The starting design is an antibody Fv modelled against a FlgD/Vpr Ig-like domain-containing protein. Its heavy CDR-H2 lies across acidic target loops, while CDR-H3 and the light chain meet a more basic patch alongside. Every structure and change in binding described here is computed, and none has been measured.

The target: MSGRGLRYYLGYPEPNPSRGKVMVEYSVPEDVKVRLGVYDVAGRRVRDLVSGRVKAGIHRLEWDRRDVRGRLLPSGVYFLRLEAGEFRKTRKLLLLGR

The starting design, numbered sequentially along each chain: VH: QVQLQQWGAGLLKPSETLSLTCAVYGGSFSNSAWSWIRQPPGKGLEWIGEIRSRGLAAYNPSLKSRVTISVDTSKNQFSLKLSSVTAADTAVYYCARLRVLDIPEGSGNWGQGTLVTVSS VL: DVVMTQSPLSLPVTPGEPASISCRSSQSLVATDGNNDLDWYLQKPGQSPQLLIYLASNRASGVPDRFSGSGSGTDFTLKISRVEAEDVGVYYCMQDLYNPNTFGQGTKVEIK

Heavy Arg52 and Arg54 rest against target Glu30, and heavy Lys64 forms a salt bridge with target Glu86. Light Asp96 pairs with target Lys33 and Arg53, and light Thr32 hydrogen-bonds to the backbone of target Ser51. This is our first working design.

Q: If we mutate heavy alanine 33 to serine, heavy leucine 56 to isoleucine and light tyrosine 98 to glutamine, does binding suffer?

A: No, it is predicted to improve, and this becomes the working design. The new side chains only graze the target: heavy Ser33 at Arg53, heavy Ile56 at Tyr8 and Glu30, light Gln98 at Lys33 and Arg35. The gain may come from elsewhere. Although CDR-H2 loses some hydrogen bonds, heavy Leu101 and Asp102 now engage target Lys55, and light Asn99 bonds to target Lys33.

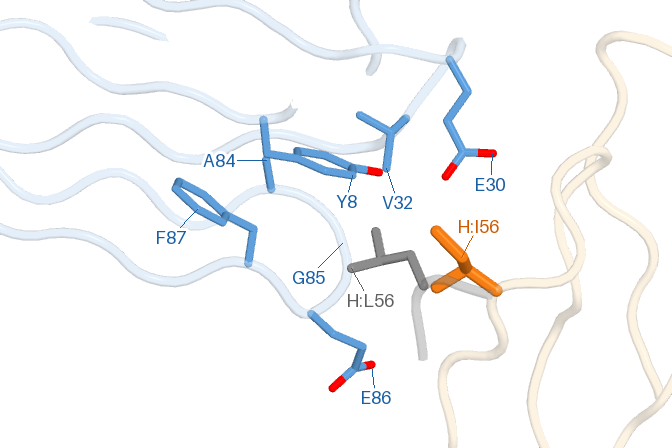
Heavy leucine 56 to isoleucine near target Tyr8 and Glu30, with the old side chain gray, the new one orange and target residues blue. Here and below, any dashes link polar atoms that lie close in one sampled model; the text counts only contacts that most of the models share.

Q: Does a variant with heavy alanine 58 to valine, heavy leucine 101 to serine and light asparagine 99 to histidine outperform the working design?

A: No, it is predicted to underperform, so we drop it. Heavy Val58 gains contact with target Gly85 and Glu86, but light His99 loses the hydrogen bond to target Lys33. Heavy Leu101 lies against target Asp31, Arg53, Val54 and Lys55, and little serine probably cannot cover that surface.

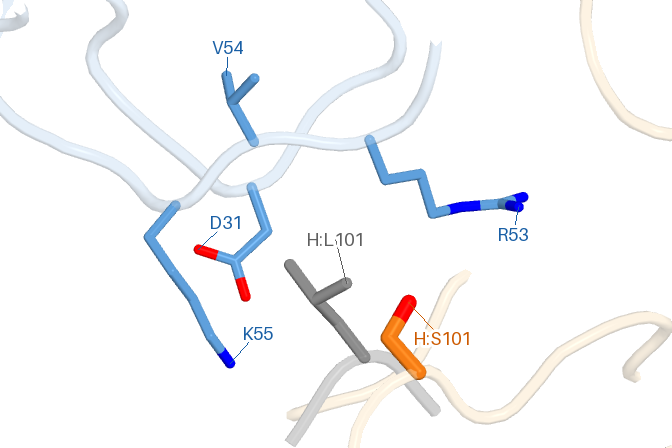
Heavy leucine 101 to serine, with target Asp31, Arg53, Val54 and Lys55.

Q: Which way does affinity move with heavy arginine 99 to lysine, light alanine 31 to glycine and light aspartate 96 to glycine?

A: Sharply downward in the prediction, with no reliable placement on the target. The working design stays. Light Ala31 makes only faint contact, and heavy Arg99 leans on target Arg53. The likeliest cost is light Asp96, since glycine cannot replace its salt bridges to target Lys33 and Arg53.

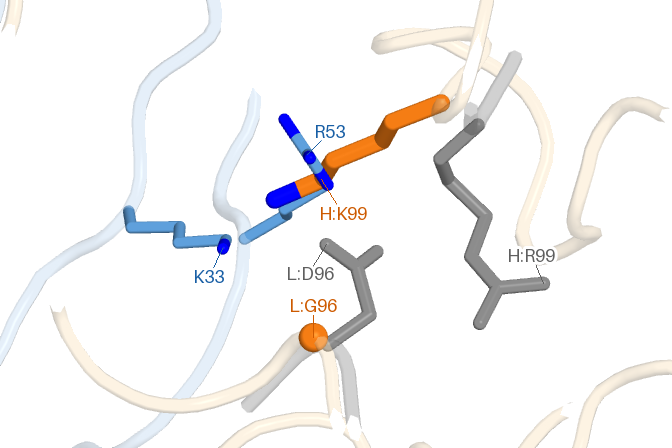
Heavy arginine 99 to lysine and light aspartate 96 to glycine, overlaid on the earlier pose with target Lys33 and Arg53.

Q: Could heavy arginine 52 to lysine, heavy arginine 54 to aspartate and light aspartate 37 to glycine weaken the interaction?

A: Yes, the prediction is far weaker and the pose uncertain, so we keep none of them. Both heavy arginines sit against target Glu30, where an aspartate would plausibly be repelled. Light Asp37 has little contact left to lose.

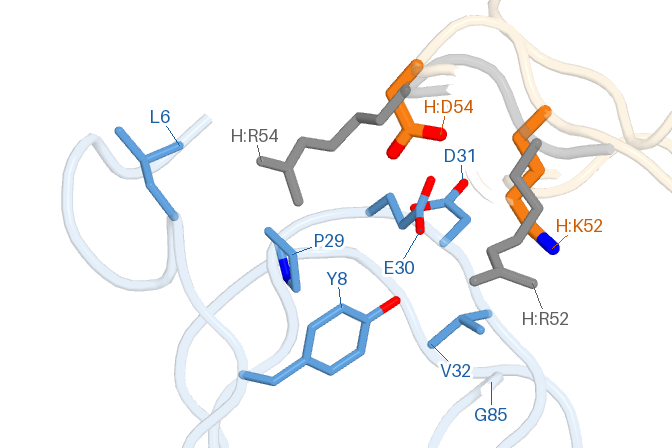
Heavy arginine 52 to lysine and arginine 54 to aspartate, overlaid on the earlier pose near target Pro29, Glu30 and Asp31.

Q: Suppose the working design acquires heavy arginine 52 to glycine alone. Which way does binding go?

A: Upward, the model predicts, and we carry it forward. Heavy Arg52 gives up a salt bridge to target Glu30, a hydrogen bond to Tyr8 and contact with Val32. In exchange, heavy Glu50 pairs with target Arg53, and the backbone of heavy Arg54 bonds to target Glu30. Removing the bulky side chain may let its neighbours settle into better positions.

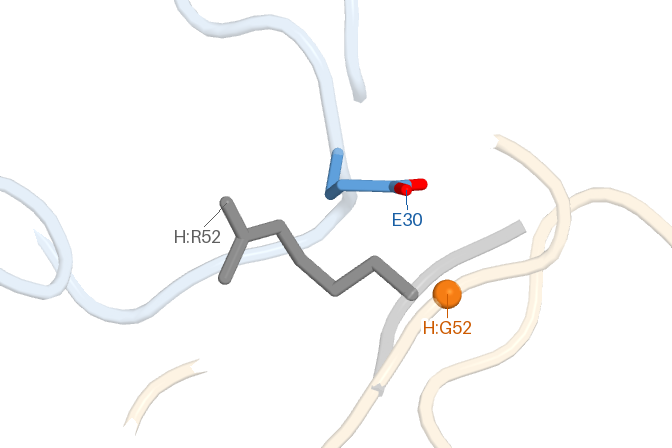
Heavy arginine 52 to glycine beside target Glu30, with the old binder overlaid on the new pose.

Q: Is a variant with heavy arginine 54 to glycine, leucine 101 to phenylalanine and aspartate 102 to glycine a stronger binder?

A: No, it is predicted to be much weaker, with no convincing pose, and we discard it. The glycines remove side chains that engage target Pro29, Glu30 and Lys55. Phenylalanine may also fit poorly in the leucine's place, though we cannot separate these effects.

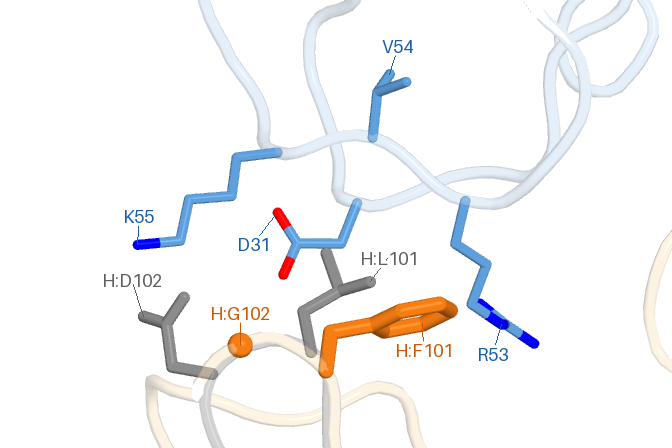
Heavy leucine 101 to phenylalanine and aspartate 102 to glycine, overlaid on the earlier pose with target Asp31, Arg53, Val54 and Lys55.

Q: If we mutate heavy asparagine 31 to lysine, heavy arginine 99 to lysine and light asparagine 99 to arginine, does binding suffer?

A: Yes, severely in the prediction, and no dependable pose emerges. The working design stands. Light Asn99 hydrogen-bonds to target Lys33, so arginine there would probably bring like charges together. Heavy Asn31 only skims the target, but heavy Lys99 has now featured in two large losses and is also suspect.

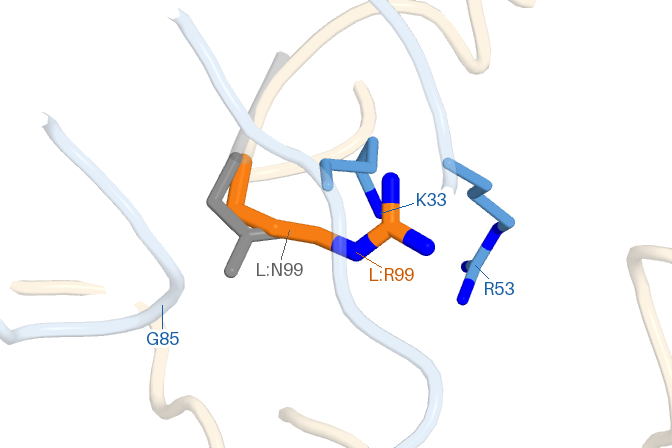
Light asparagine 99 to arginine, overlaid on the earlier pose near target Lys33 and Arg53.

Q: Does a variant with heavy glutamate 50 to tryptophan, light aspartate 37 to threonine and light aspartate 96 to glutamate outperform the working design?

A: No, its predicted binding is far worse, so we leave it. The antibody docks differently, with heavy Trp50 against target Glu86 and both new light residues near target Arg7. The salt bridges from heavy Glu50 and light Asp96 are gone, suggesting that they help hold the original orientation.

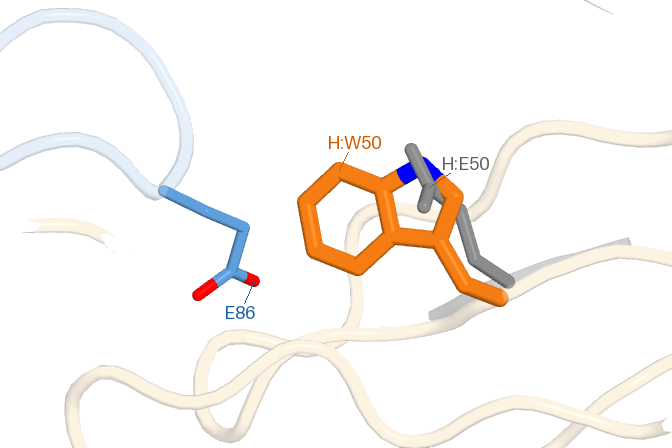
Heavy glutamate 50 to tryptophan beside target Glu86, with the old binder overlaid on the new pose.

Q: Which way does affinity move with heavy asparagine 31 to arginine, glycine 52 to arginine and serine 53 to asparagine?

A: Steeply downward, by prediction, and we reject the set. Heavy Arg52 recovers its salt bridge to target Glu30, while the other two positions still hardly meet the target. Round 5 suggests that restoring this arginine has a cost, but the contacts do not explain so large a drop.

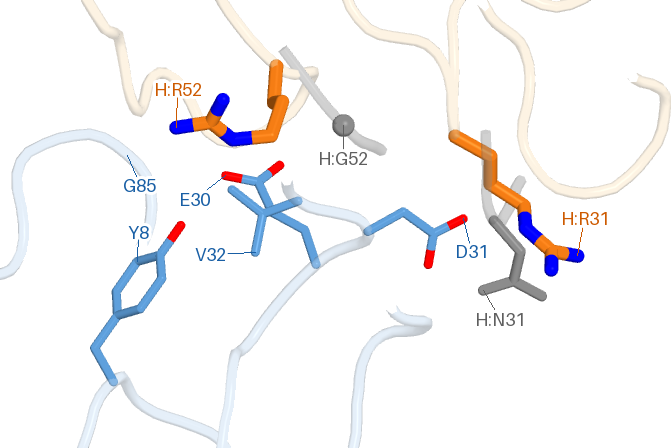
Heavy glycine 52 to arginine and asparagine 31 to arginine, near target Glu30, Asp31 and Val32.

Q: Could heavy glycine 55 to tyrosine weaken the interaction?

A: Yes, it is expected to, so glycine stays. The backbone hydrogen bond from this position to target Glu30 disappears, as does the one from heavy Arg54 to target Pro29. Glycine allows backbone angles that other residues resist, and this loop may need them.

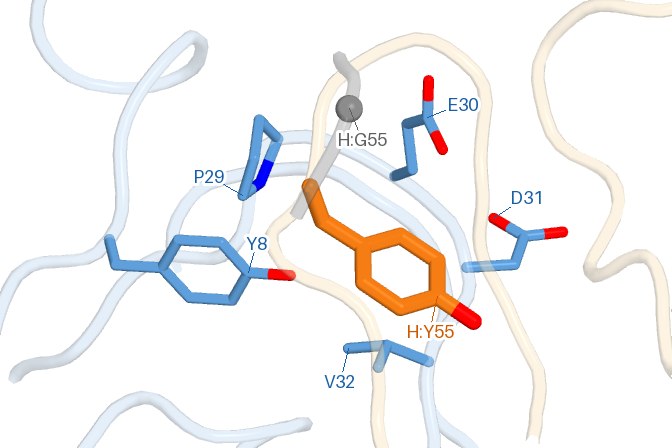
Heavy glycine 55 to tyrosine near target Pro29 and Glu30, with the old binder overlaid on the new pose.

Q: Suppose the working design acquires heavy asparagine 31 to glycine. Which way does binding go?

A: Probably nowhere: the prediction is about level, and we do not adopt it. Either residue just brushes target Asp31, so the asparagine side chain seems to contribute little.

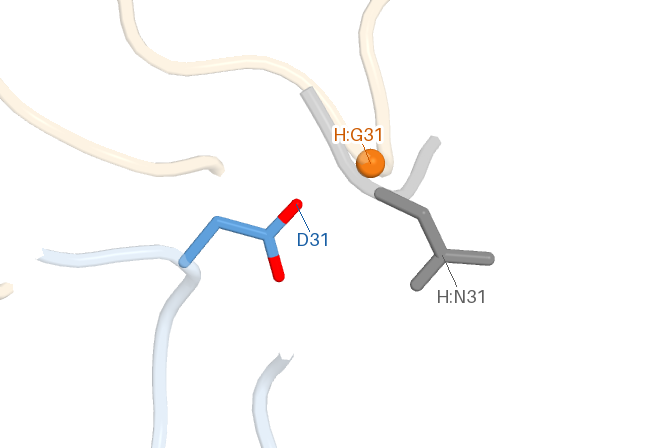
Heavy asparagine 31 to glycine beside target Asp31.

Q: Is a variant with heavy glycine 52 to tyrosine, heavy arginine 54 to threonine and light aspartate 96 to leucine a stronger binder?

A: No, it is computed to be far weaker, without a trustworthy pose, and we pass on it. Tyrosine refills a space that seems better left open. Threonine removes a positive charge beside target Glu30, and leucine cannot pair with target Lys33 or Arg53. Any of these could contribute.

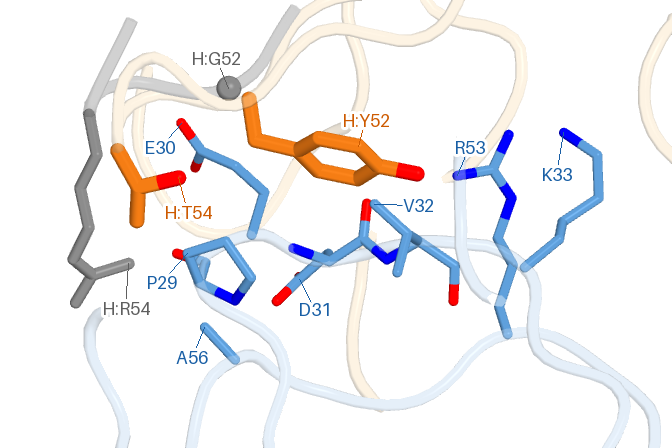
Heavy arginine 54 to threonine and glycine 52 to tyrosine, overlaid on the earlier pose near target Pro29, Glu30 and Asp31.

Q: If we mutate heavy asparagine 31 to isoleucine, glycine 52 to tyrosine and arginine 54 to valine, does binding suffer?

A: Yes, the predicted loss is large and the docking unresolved. The working design holds. Light Asp96 is intact this time, which points toward the heavy loops: greasy side chains probably make poor partners for target Glu30 and Asp31.

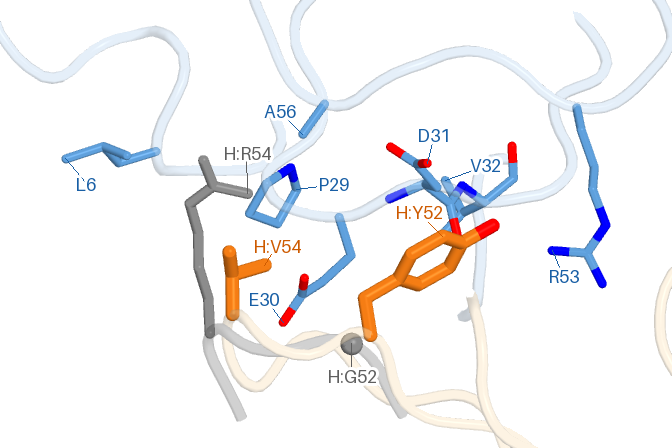
Heavy arginine 54 to valine and glycine 52 to tyrosine, overlaid on the earlier pose near target Pro29, Glu30 and Asp31.

Q: Does a variant with heavy asparagine 31 to aspartate, serine 53 to threonine and arginine 54 to tryptophan outperform the working design?

A: No, it falls far short in the prediction and finds no clear pose, so we set it aside. It adds negative charge near target Asp31 and removes positive charge near Glu30, both plausible penalties. Heavy Ser53 has little contact here, leaving threonine hard to judge.

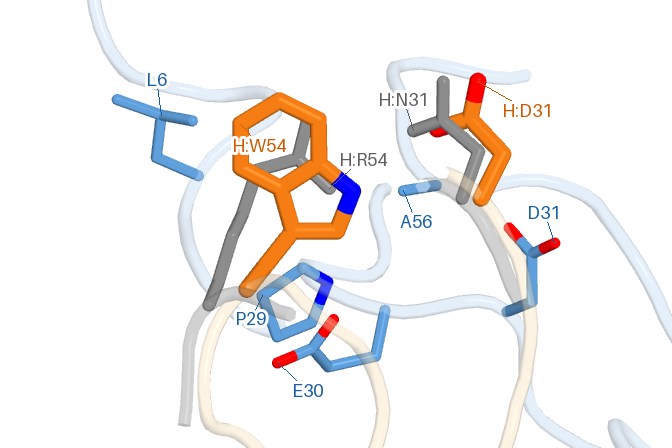
Heavy arginine 54 to tryptophan and asparagine 31 to aspartate, overlaid on the earlier pose near target Pro29, Glu30 and Asp31.

Q: Which way does affinity move with heavy asparagine 31 to glycine, heavy arginine 54 to lysine and light threonine 32 to serine?

A: Upward in the prediction, making this the working design. Heavy Gly31 forms a backbone hydrogen bond with target Asp31, though heavy Tyr59 loses one to target Glu86. Heavy Lys54 keeps a long, positive side chain against target Pro29 and Glu30, and light Ser32 preserves the bonds to target Ser51. The glycine made no clear difference alone, so the gain seems to need one or both companions.

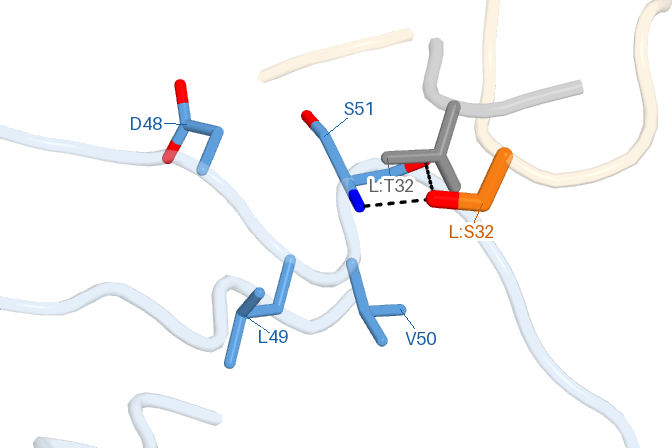
Light threonine 32 to serine, beside target Val50 and Ser51.

Q: Could heavy glycine 31 to glutamate, heavy serine 53 to glycine and light aspartate 37 to leucine weaken the interaction?

A: Yes, greatly, according to a prediction that leaves the pose in doubt. We keep none of them. Heavy Ser53 now hydrogen-bonds to target Glu30 through both backbone and hydroxyl, and glycine lacks the hydroxyl. Heavy Glu31 would probably repel target Asp31, while light Leu37 removes a negative charge near target Arg53.

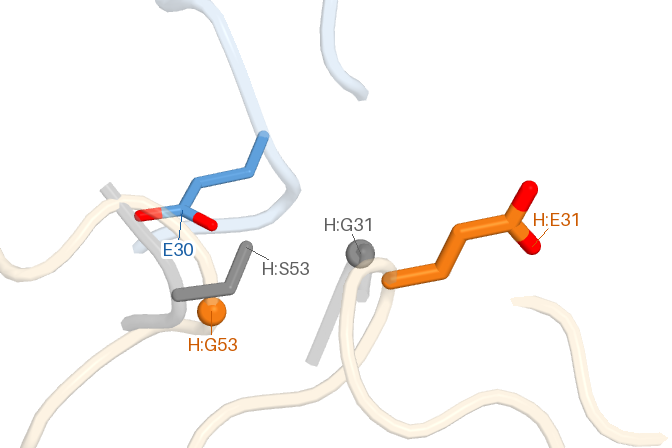
Heavy serine 53 to glycine and glycine 31 to glutamate, overlaid on the earlier pose with target Glu30.

Q: Suppose the working design acquires heavy glutamate 50 to glutamine, light aspartate 96 to glutamine and light glutamine 98 to aspartate. Which way does binding go?

A: Far downward, the model predicts, with no credible docking, so the working design remains. The glutamines neutralize both acidic partners of target Arg53, suggesting that polarity alone is insufficient there. Light Gln98 hydrogen-bonds to target Arg35, and whatever aspartate offers in its place does not rescue the set.

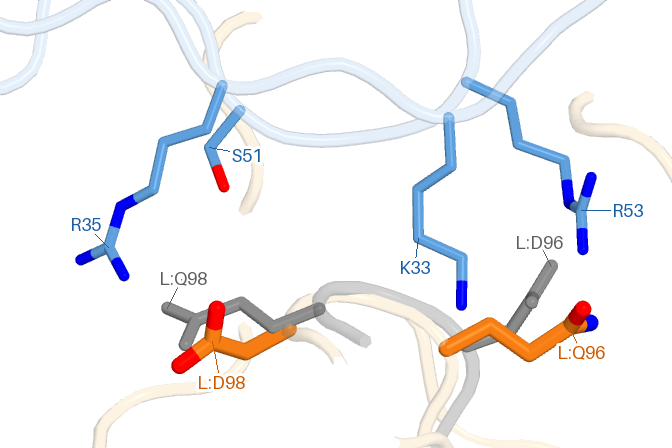
Light aspartate 96 to glutamine and glutamine 98 to aspartate, overlaid on the earlier pose with target Lys33, Arg35 and Arg53.

Q: Is a variant with heavy serine 53 to arginine, heavy arginine 99 to tryptophan and light glutamine 98 to glutamate a stronger binder?

A: No, it is predicted to be weaker, and we drop it. Heavy Trp99 spreads across target Asp31, Val32 and Arg53, and light Glu98 gains a salt bridge to target Arg35. However, heavy position 53 loses its side-chain bond to target Glu30, and heavy Gly31 its backbone bond to target Asp31. Those losses may outweigh the gains.

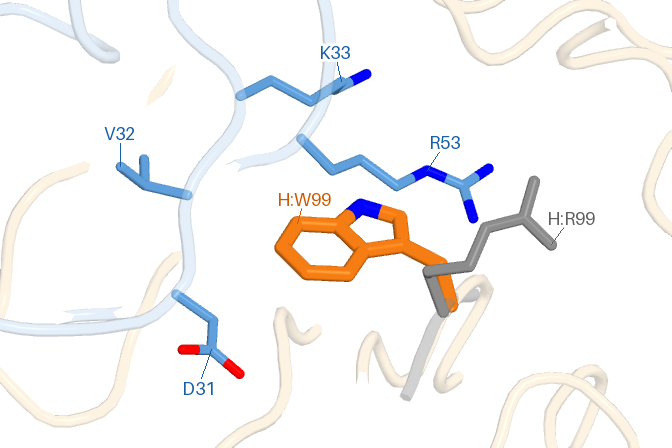
Heavy arginine 99 to tryptophan, with target Asp31, Val32, Lys33 and Arg53.

The best design overall comes from round 15 and includes the mutations from rounds 1 and 5. It has a confidently modelled interface and far better predicted binding than the start.

Its sequence: VH: QVQLQQWGAGLLKPSETLSLTCAVYGGSFSGSSWSWIRQPPGKGLEWIGEIGSKGIAAYNPSLKSRVTISVDTSKNQFSLKLSSVTAADTAVYYCARLRVLDIPEGSGNWGQGTLVTVSS VL: DVVMTQSPLSLPVTPGEPASISCRSSQSLVASDGNNDLDWYLQKPGQSPQLLIYLASNRASGVPDRFSGSGSGTDFTLKISRVEAEDVGVYYCMQDLQNPNTFGQGTKVEIK

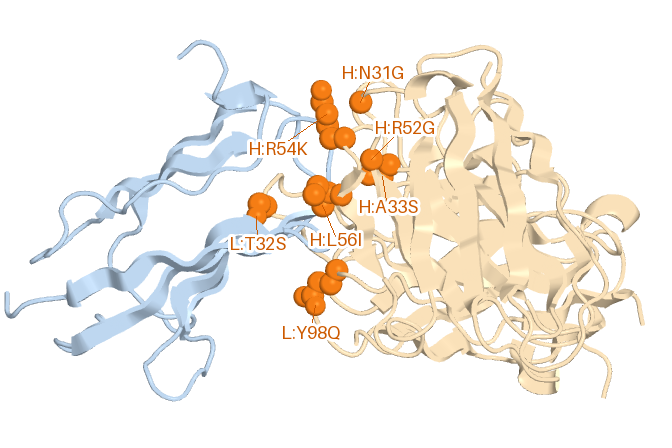
The whole final complex, with the target pale blue, the binder pale orange and side chains that differ from the start as orange spheres.

So what does this target want? Along its Pro29 to Asp31 loop, the predictions favor a close approach by the heavy backbone, with glycine at 31, 52 and 55, serine at 53, and lysine or arginine at 54. At target Lys33 and Arg53, they favor acidic partners, heavy Glu50 and light Asp96, supported by light Asn99 and Asn101. Heavy Arg99 and Leu101 provide surface contact, heavy Asp102 pairs with target Lys55, and heavy Lys64 with target Glu86. A small hydroxyl side chain at light 32 suits the backbone of target Ser51.

The predictions disfavor bulk at heavy 52 and 55, acids facing the acidic loop, and loss of the charges that meet target Arg53. Only the preferences at heavy 52 and 55 rest on single mutations, so the others are less certain. And as heavy Arg52 shows, even a side chain that makes a salt bridge can be worth removing.